Biochemist: The target is a protein-serine/threonine phosphatase from Stentor coeruleus.

Target sequence: MEVSESLNQETTNEHIVTSIMKQIRMFLALKYCKTDNIPAEVIPRIYIGSIGSAMSKNKLQEIGITHILCVADNISPIFPEDFTYKIIKILDSPDVNITEYFQECFEYINSALANGKILVHCFAGKSRSASVIIAYLMKFKMWTFDQAYVHVKQRRPIIEPNPGFVEQLREYFDRRE

Starting minibinder: QSLEEILRRFANALRAEIAREAMRLLDEGDDPEDILEELKRLIKRLARRFLKKNDPRVRAFDAAVDRDFADFQ

Computed backbone of the complex, before any changes:
């Protein structure tokens, strides 16, 4: 009983958490589909949004989105027959080093811009996707963090990258040379 | 009643409660971030109905909830 109980406890807790989190993810995604489902154009051909934007197939097609960059954990391609996907699994935690993913993100964004339009999204469209787009603007428009942040914030007012990502963005580009 | 059975009953009760609360919150127009915080608090509160007040498994459960909820940001 006690040894079996200990082993079953650890396994059972993980299954319970996984099942509950899947249900919550579904309900929150449905809420985003109702309340936050319009991609915002940050610069020509580059859009930012939440999971609600990513789930709005008709809007994405009307805009002419061809490529989707998802920077989130536990999100799979939603319309793999209609759009080209890249998934980069990033948790929205200040302790995550987001800068190690920037080159991969930039290459995908640039490939999409050759003949298409791209949506960059995470779950809430506030931190991870905002950080990637801010980094892109800093790199390819030669903007400071503050210039890029203000620009993206004007187009999607709810962005709020977590403090760890903000610190990483300022340090990465200020000290690159 | 085994611990596994207790936790399964907890999970089933929690899923039903989450479904009811999510349906209510979806209809009321609340901000998704506020819904997220309310659901996080609900889950932690319900876990305490099935485990002792100072049970170390409650701490592990709370930490797992906090970790997994970071994905919704």
């Amino acid at each position: 009983m006690e040894v079996s109980e200990s082993l079953n406890q650890e396994t059972t807790n993980e299954h319970i958490v996984t099942s509950i989190m899947k249900q919550i993810r579904m309900f929150l995604a449905l809420k985003y589909c109702k309340t936050d489902n319009i991609p915002a154009e940050v610069i020509p051909r580059i859009y930012i949004g939440s999971i609600g934007s990513a789930m709005s197939k008709n809007k994405l097609q009307e805009i002419g989105i061809t490529h989707i960059l998802c920077v989130a954990d536990n999100i799979s391609p939603i319309f793999p027959e209609d759009f080209t996907y890249k998934i980069i699994k990033i948790l929205d935690s200040p302790d995550v080093n987001i800068t190690e993913y920037f080159q991969e993100c930039f290459e995908y964004i640039n490939s999409a811009l050759a003949n298409g339009k791209i949506l960059v999204h995470c779950f809430a469209g506030k931190s991870r996707s905002a950080s990637v787009i801010i980094a892109y603007l800093m790199k390819f428009k030669m903007w400071t963090f503050d210039q890029a942040y203000v620009h993206v914030k004007q187009r999607r007012p709810i962005i709020e990258p977590n403090p760890g990502f903000v610190e990483q963005l300022r340090e990465y580009f200020d000290r690159r040379e | 009643q085994s611990l596994e059975e207790i936790l399964r009953r907890f999970a089933n009760a929690l899923r039903a409660e989450i479904a009811r609360e999510a349906m209510r919150l979806l209809d009321e127009g609340d901000d998704p971030e506020d819904i997220l915080e309310e659901l996080k608090r609900l889950i932690k509160r319900l876990a305490r109905r099935f485990l002792k007040k100072n049970d170390p498994r409650v701490r592990a459960f709370d930490a797992a909830v906090d970790r997994d909820f970071a994905d919704f940001q």

Structural biologist: All structures and effects of sequence changes here come from computational prediction, not measurement.

Biochemist: What does A19F/P32M do to the binder?

Structural biologist: A19 in helix 1 grazes target F27, and P32 in helix 2 rests on target K31 and Y32. Predicted binding is essentially unchanged. F19 leans on target F27 and M32 keeps proline's partners, but binder I35 loses its packing, perhaps cancelling any gain.

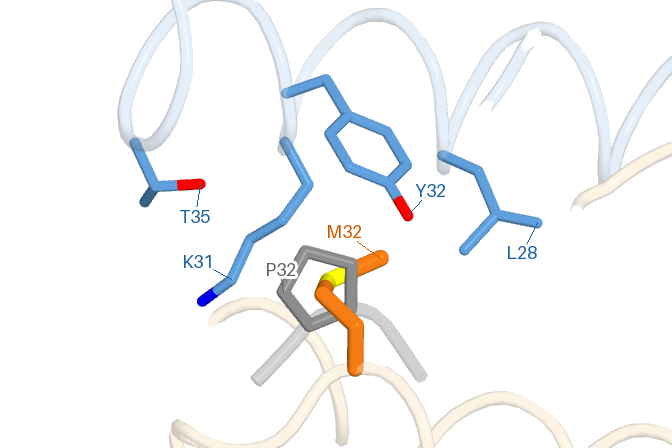
P32M near target L28, K31, Y32 and T35, with the old side chain gray, the new one orange and target residues blue. Only one of the repeated predictions is pictured each time, with dashes for its possible hydrogen bonds; the description keeps to bonds found in a majority of the models.

Biochemist: And E4L/D68V?

Structural biologist: E4 in helix 1 has no stable partner, while D68 in helix 3 lies against target M21. The predicted effect is neutral. L4 only brushes target N13 and valine still meets M21, so the added hydrophobic surface apparently finds little to cover.

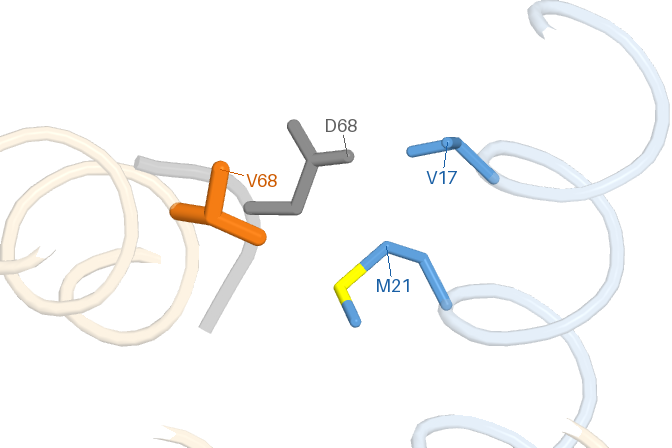
D68V beside target V17 and M21.

Biochemist: What about A64R/F72M in helix 3?

Structural biologist: A64 makes no lasting contact, whereas F72 sits against target M21, I24, R25, L28 and F123. Predicted binding is improved, making this the parent sequence. M72 keeps target I24, R25 and F123, and R64 just reaches target E14 and V17. Flexible methionine may fit better, or arginine may complement the glutamate.

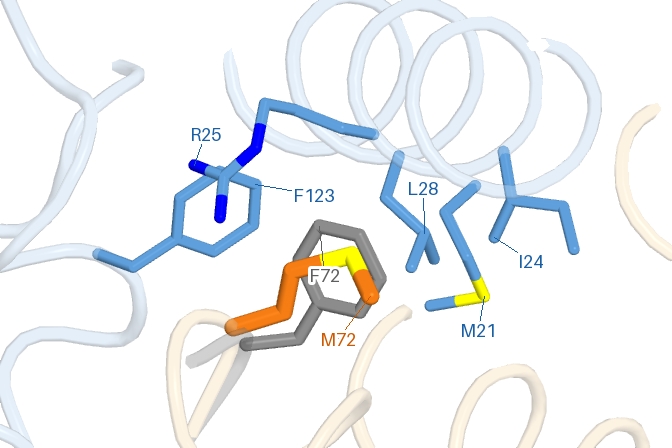
F72M among target M21, I24, R25, L28 and F123.

Biochemist: In the same helix, R64Q/F69L/A70F?

Structural biologist: R64 skims target E14 and V17, F69 covers target M21 and I24, and A70 grazes target L91, D92 and R128. Predicted affinity is lower. The binder cannot be placed reliably, so lost aromatic packing at position 69 is only a possible cause.

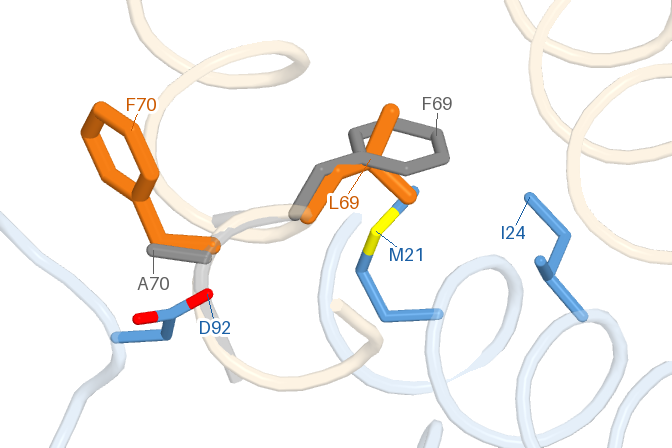
F69L/A70F with target M21, I24 and D92.

Biochemist: How does D30E/L39D/D68H fare?

Structural biologist: Loop residue D30 brushes target K31, L39 in helix 2 contacts target I24, and D68 meets target M21. Predicted binding is sharply reduced, with no trustworthy arrangement of the complex. Putting a charge in leucine's hydrophobic surroundings is plausibly costly, though that swap is not isolated.

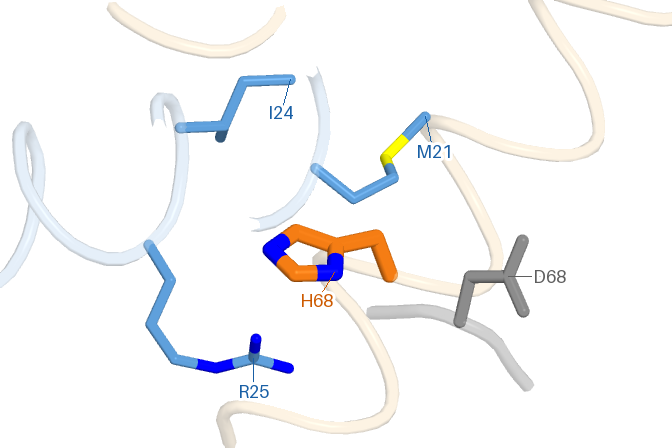
D68H near target M21, I24 and R25.

Biochemist: What happens with I43L/A70Y?

Structural biologist: I43 in helix 2 lightly touches target I24, as A70 does target L91, D92 and R128. Predicted affinity stays about level. L43 meets target I20, while Y70 lies on target D92 and S93 and forms a backbone hydrogen bond with D92. There seems to be room for a ring, but no net benefit.

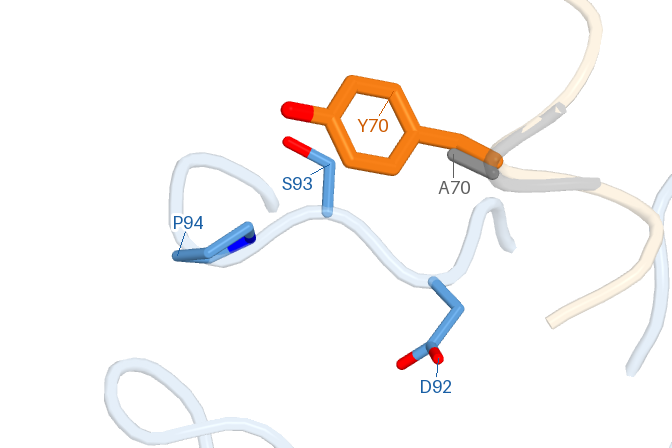
A70Y beside target D92, S93 and P94.

Biochemist: And A11S/D68E/A70I?

Structural biologist: A11 in helix 1 rests on target I16, D68 on target M21, and A70 borders target L91, D92 and R128. Predicted binding is effectively unchanged, so the parent sequence stays. S11 and E68 hold no steady contacts, which I70 may offset by settling against target L91, D92 and S93.

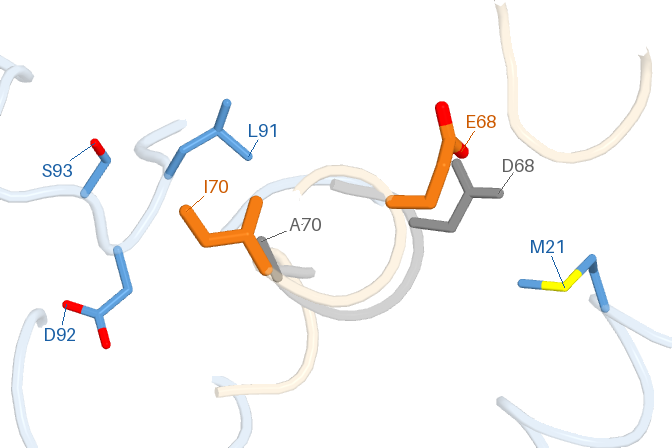
D68E/A70I with target M21, L91, D92 and S93.

Biochemist: What does a round of L26M/P32S/F69V give?

Structural biologist: L26 in helix 1 contacts target F27, L28 and K31; P32 meets target K31 and Y32; F69 covers target M21 and I24. The combination is computed to be unfavorable, and the binder's placement is uncertain. Both variants that shrink F69 fare worse, hinting that its ring matters, although both carry other swaps.

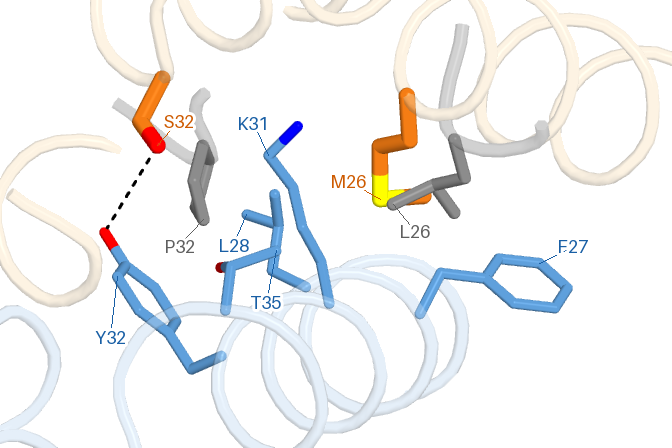
L26M/P32S near target F27, L28, K31, Y32 and T35.

Biochemist: How about L7F/G29A/R64M?

Structural biologist: L7 in helix 1 has no regular partner, loop residue G29 skims target K31, and R64 skims target E14 and V17. The predicted effect is negligible. The backbone of A29 hydrogen-bonds to target K31, but neither F7 nor M64 engages the target, which may be why little changes.

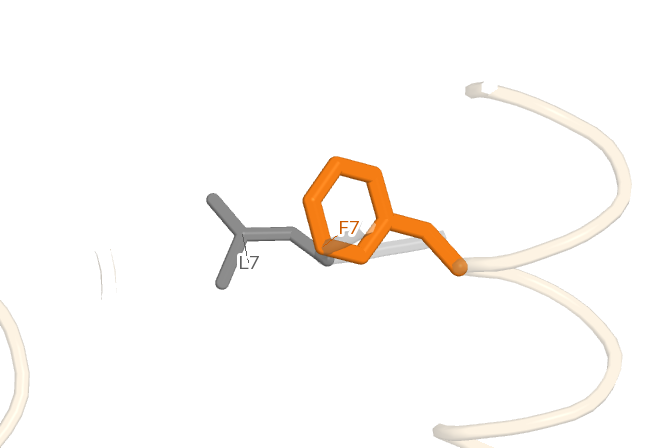
L7F, with no target residue near enough to show.

Biochemist: And A22M/E33A?

Structural biologist: A22 in helix 1 has no steady contact in the parent sequence, while E33 in helix 2 forms a salt bridge with target K126. Predicted affinity is higher, and both swaps carry forward. M22 reaches target Q23, I24 and F27, whereas A33 merely grazes target Y32 and K126. Methionine's added packing probably outweighs the lost bridge.

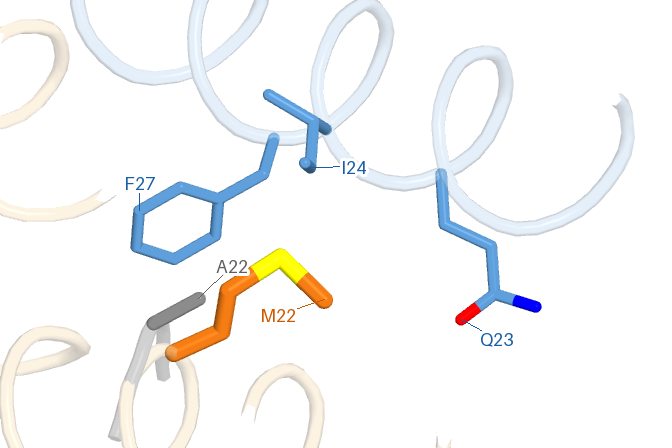
A22M beside target Q23, I24 and F27.

Biochemist: What follows from E4S/M22Q/D71N?

Structural biologist: E4 now touches target Q9, and M22 spans target Q23, I24 and F27. D71 in helix 3 forms salt bridges with target R25 and R128 and contacts target D73 and L91. The predicted effect is strongly negative. S4 hydrogen-bonds to target N13, but Q22 keeps only target F27, and N71 only a backbone hydrogen bond to target R128. Losing both charge pairing and hydrophobic coverage likely explains it.

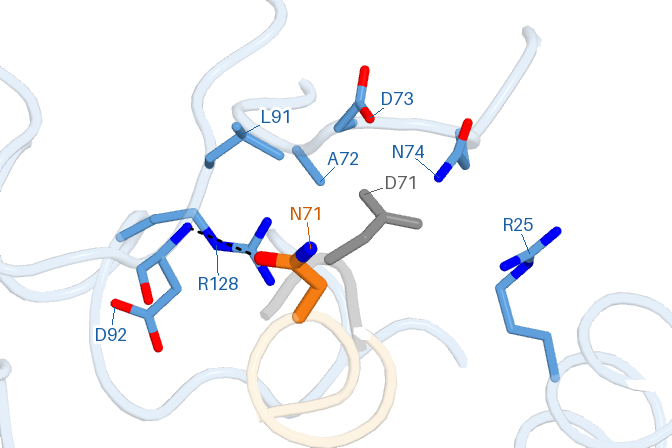
D71N among target R25, D73, N74, L91 and R128.

Biochemist: What about D27W/R67M/A70P?

Structural biologist: D27 in helix 1 brushes target K31, R67 in helix 3 brushes target L91, and A70 now shares a backbone hydrogen bond with target D92. This set is expected to reduce affinity greatly. W27 and M67 find no stable partners, the D92 bond disappears, and binder D71 loses target D73 and L91. Proline lacks an amide hydrogen and may distort this end of the helix.

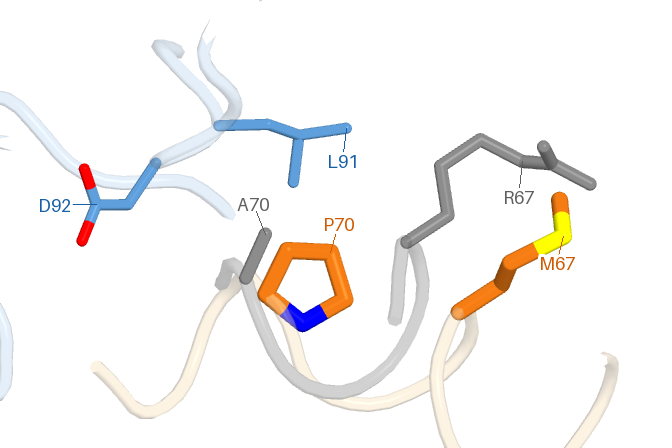
R67M/A70P near target L91 and D92.

Biochemist: And R8T/I18V/D68E?

Structural biologist: In helix 1, R8 grazes target Q9 and N13, and I18 sits on target I20 and I24; D68 meets target M21. This round is computed to be favorable and becomes the parent sequence. T8 hydrogen-bonds to target Q9, while V18 and E68 keep the same partners. The new bond or a subtly better fit could be responsible.

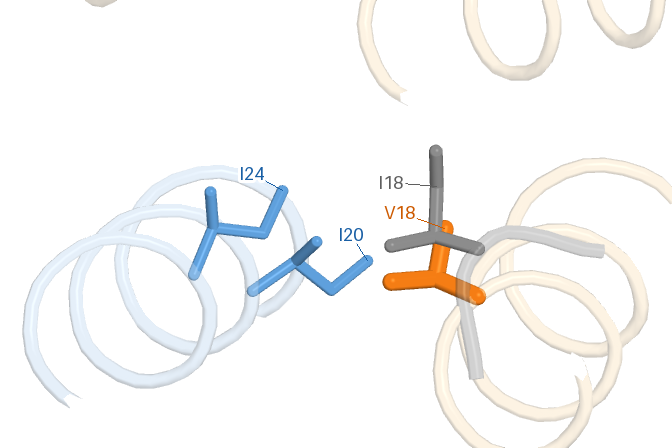
I18V against target I20 and I24.

Biochemist: What does E4R/A11L/L26D do in helix 1?

Structural biologist: E4 contacts target Q9, A11 meets target I16, and L26 lies on target F27 with a backbone hydrogen bond to target K31. These swaps are expected to enhance affinity and are kept. R4 largely lets go of Q9, L11 covers target N13 and I16, and D26 adds a salt bridge with K31. Fuller packing and charge pairing may both contribute.

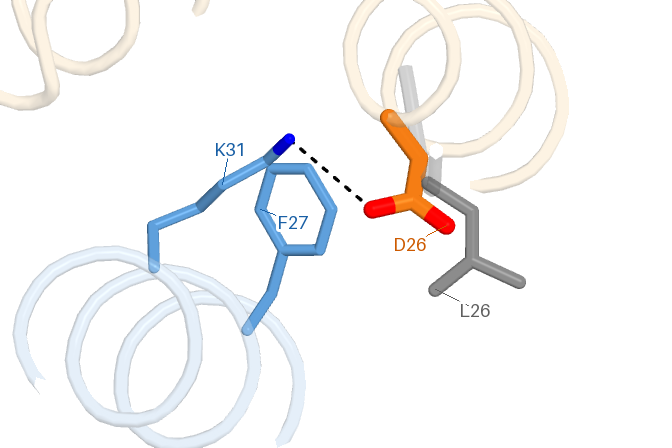
L26D beside target F27 and K31.

Biochemist: How does L7H/P32L/A70K fare?

Structural biologist: L7 skims target N13, P32 rests on target K31 and Y32, and A70 bonds to the backbone of target D92. Predicted affinity is much lower. H7 has no steady partner, L32 keeps proline's contacts, and K70 keeps the bond and adds target S93. However, binder I35 loses target F27 and L28, and binder L36 also loses L28. Helix 2 may shift, but methionine is tolerated at position 32 earlier, so the cause remains unclear.

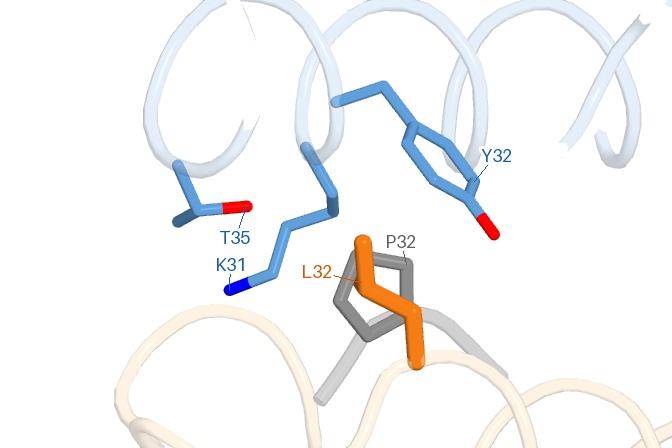
P32L near target K31, Y32 and T35.

Biochemist: Which design is best overall?

Structural biologist: The one carrying E4R/R8T/A11L/I18V/A22M/L26D/E33A/A64R/D68E/F72M. Its predicted binding is greatly improved over the start, and its interface is modelled with confidence.

Final sequence: QSLREILTRFLNALRAEVAREMMRLDDEGDDPADILEELKRLIKRLARRFLKKNDPRVRAFDARVDREFADMQ

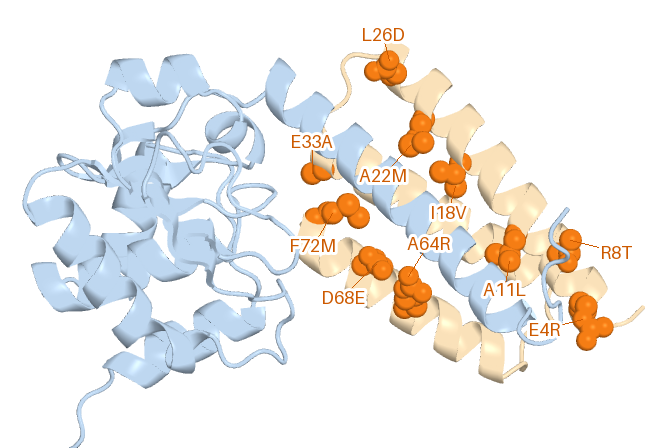
The final complex, with the target pale blue, the binder pale orange and side chains that differ from the start as orange spheres.

Biochemist: So what does this target want from a binder?

Structural biologist: The predictions favor hydrophobic coverage of the target's helical face, along I16, I20, M21, I24, F27, L28 and Y32. The binder supplies aliphatic L11, L14, V18, I35 and L36, flexible M22 and M72, compact P32 and aromatic F69.

Around that face, they favor complementary charges. In the final model, binder D26 pairs with target K31, R64 with target E14, E68 with target R25, and D71 with target R25 and R128. Binder A70 and Q73 hydrogen-bond to target D92.

Because the swaps come in groups, individual roles are inferred. Still, the predictions argue against a charge at binder position 39, a smaller side chain at 69, proline at 70, or a polar residue at 22 combined with a neutral one at 71. Extra bulk that never reaches the target appears to offer nothing.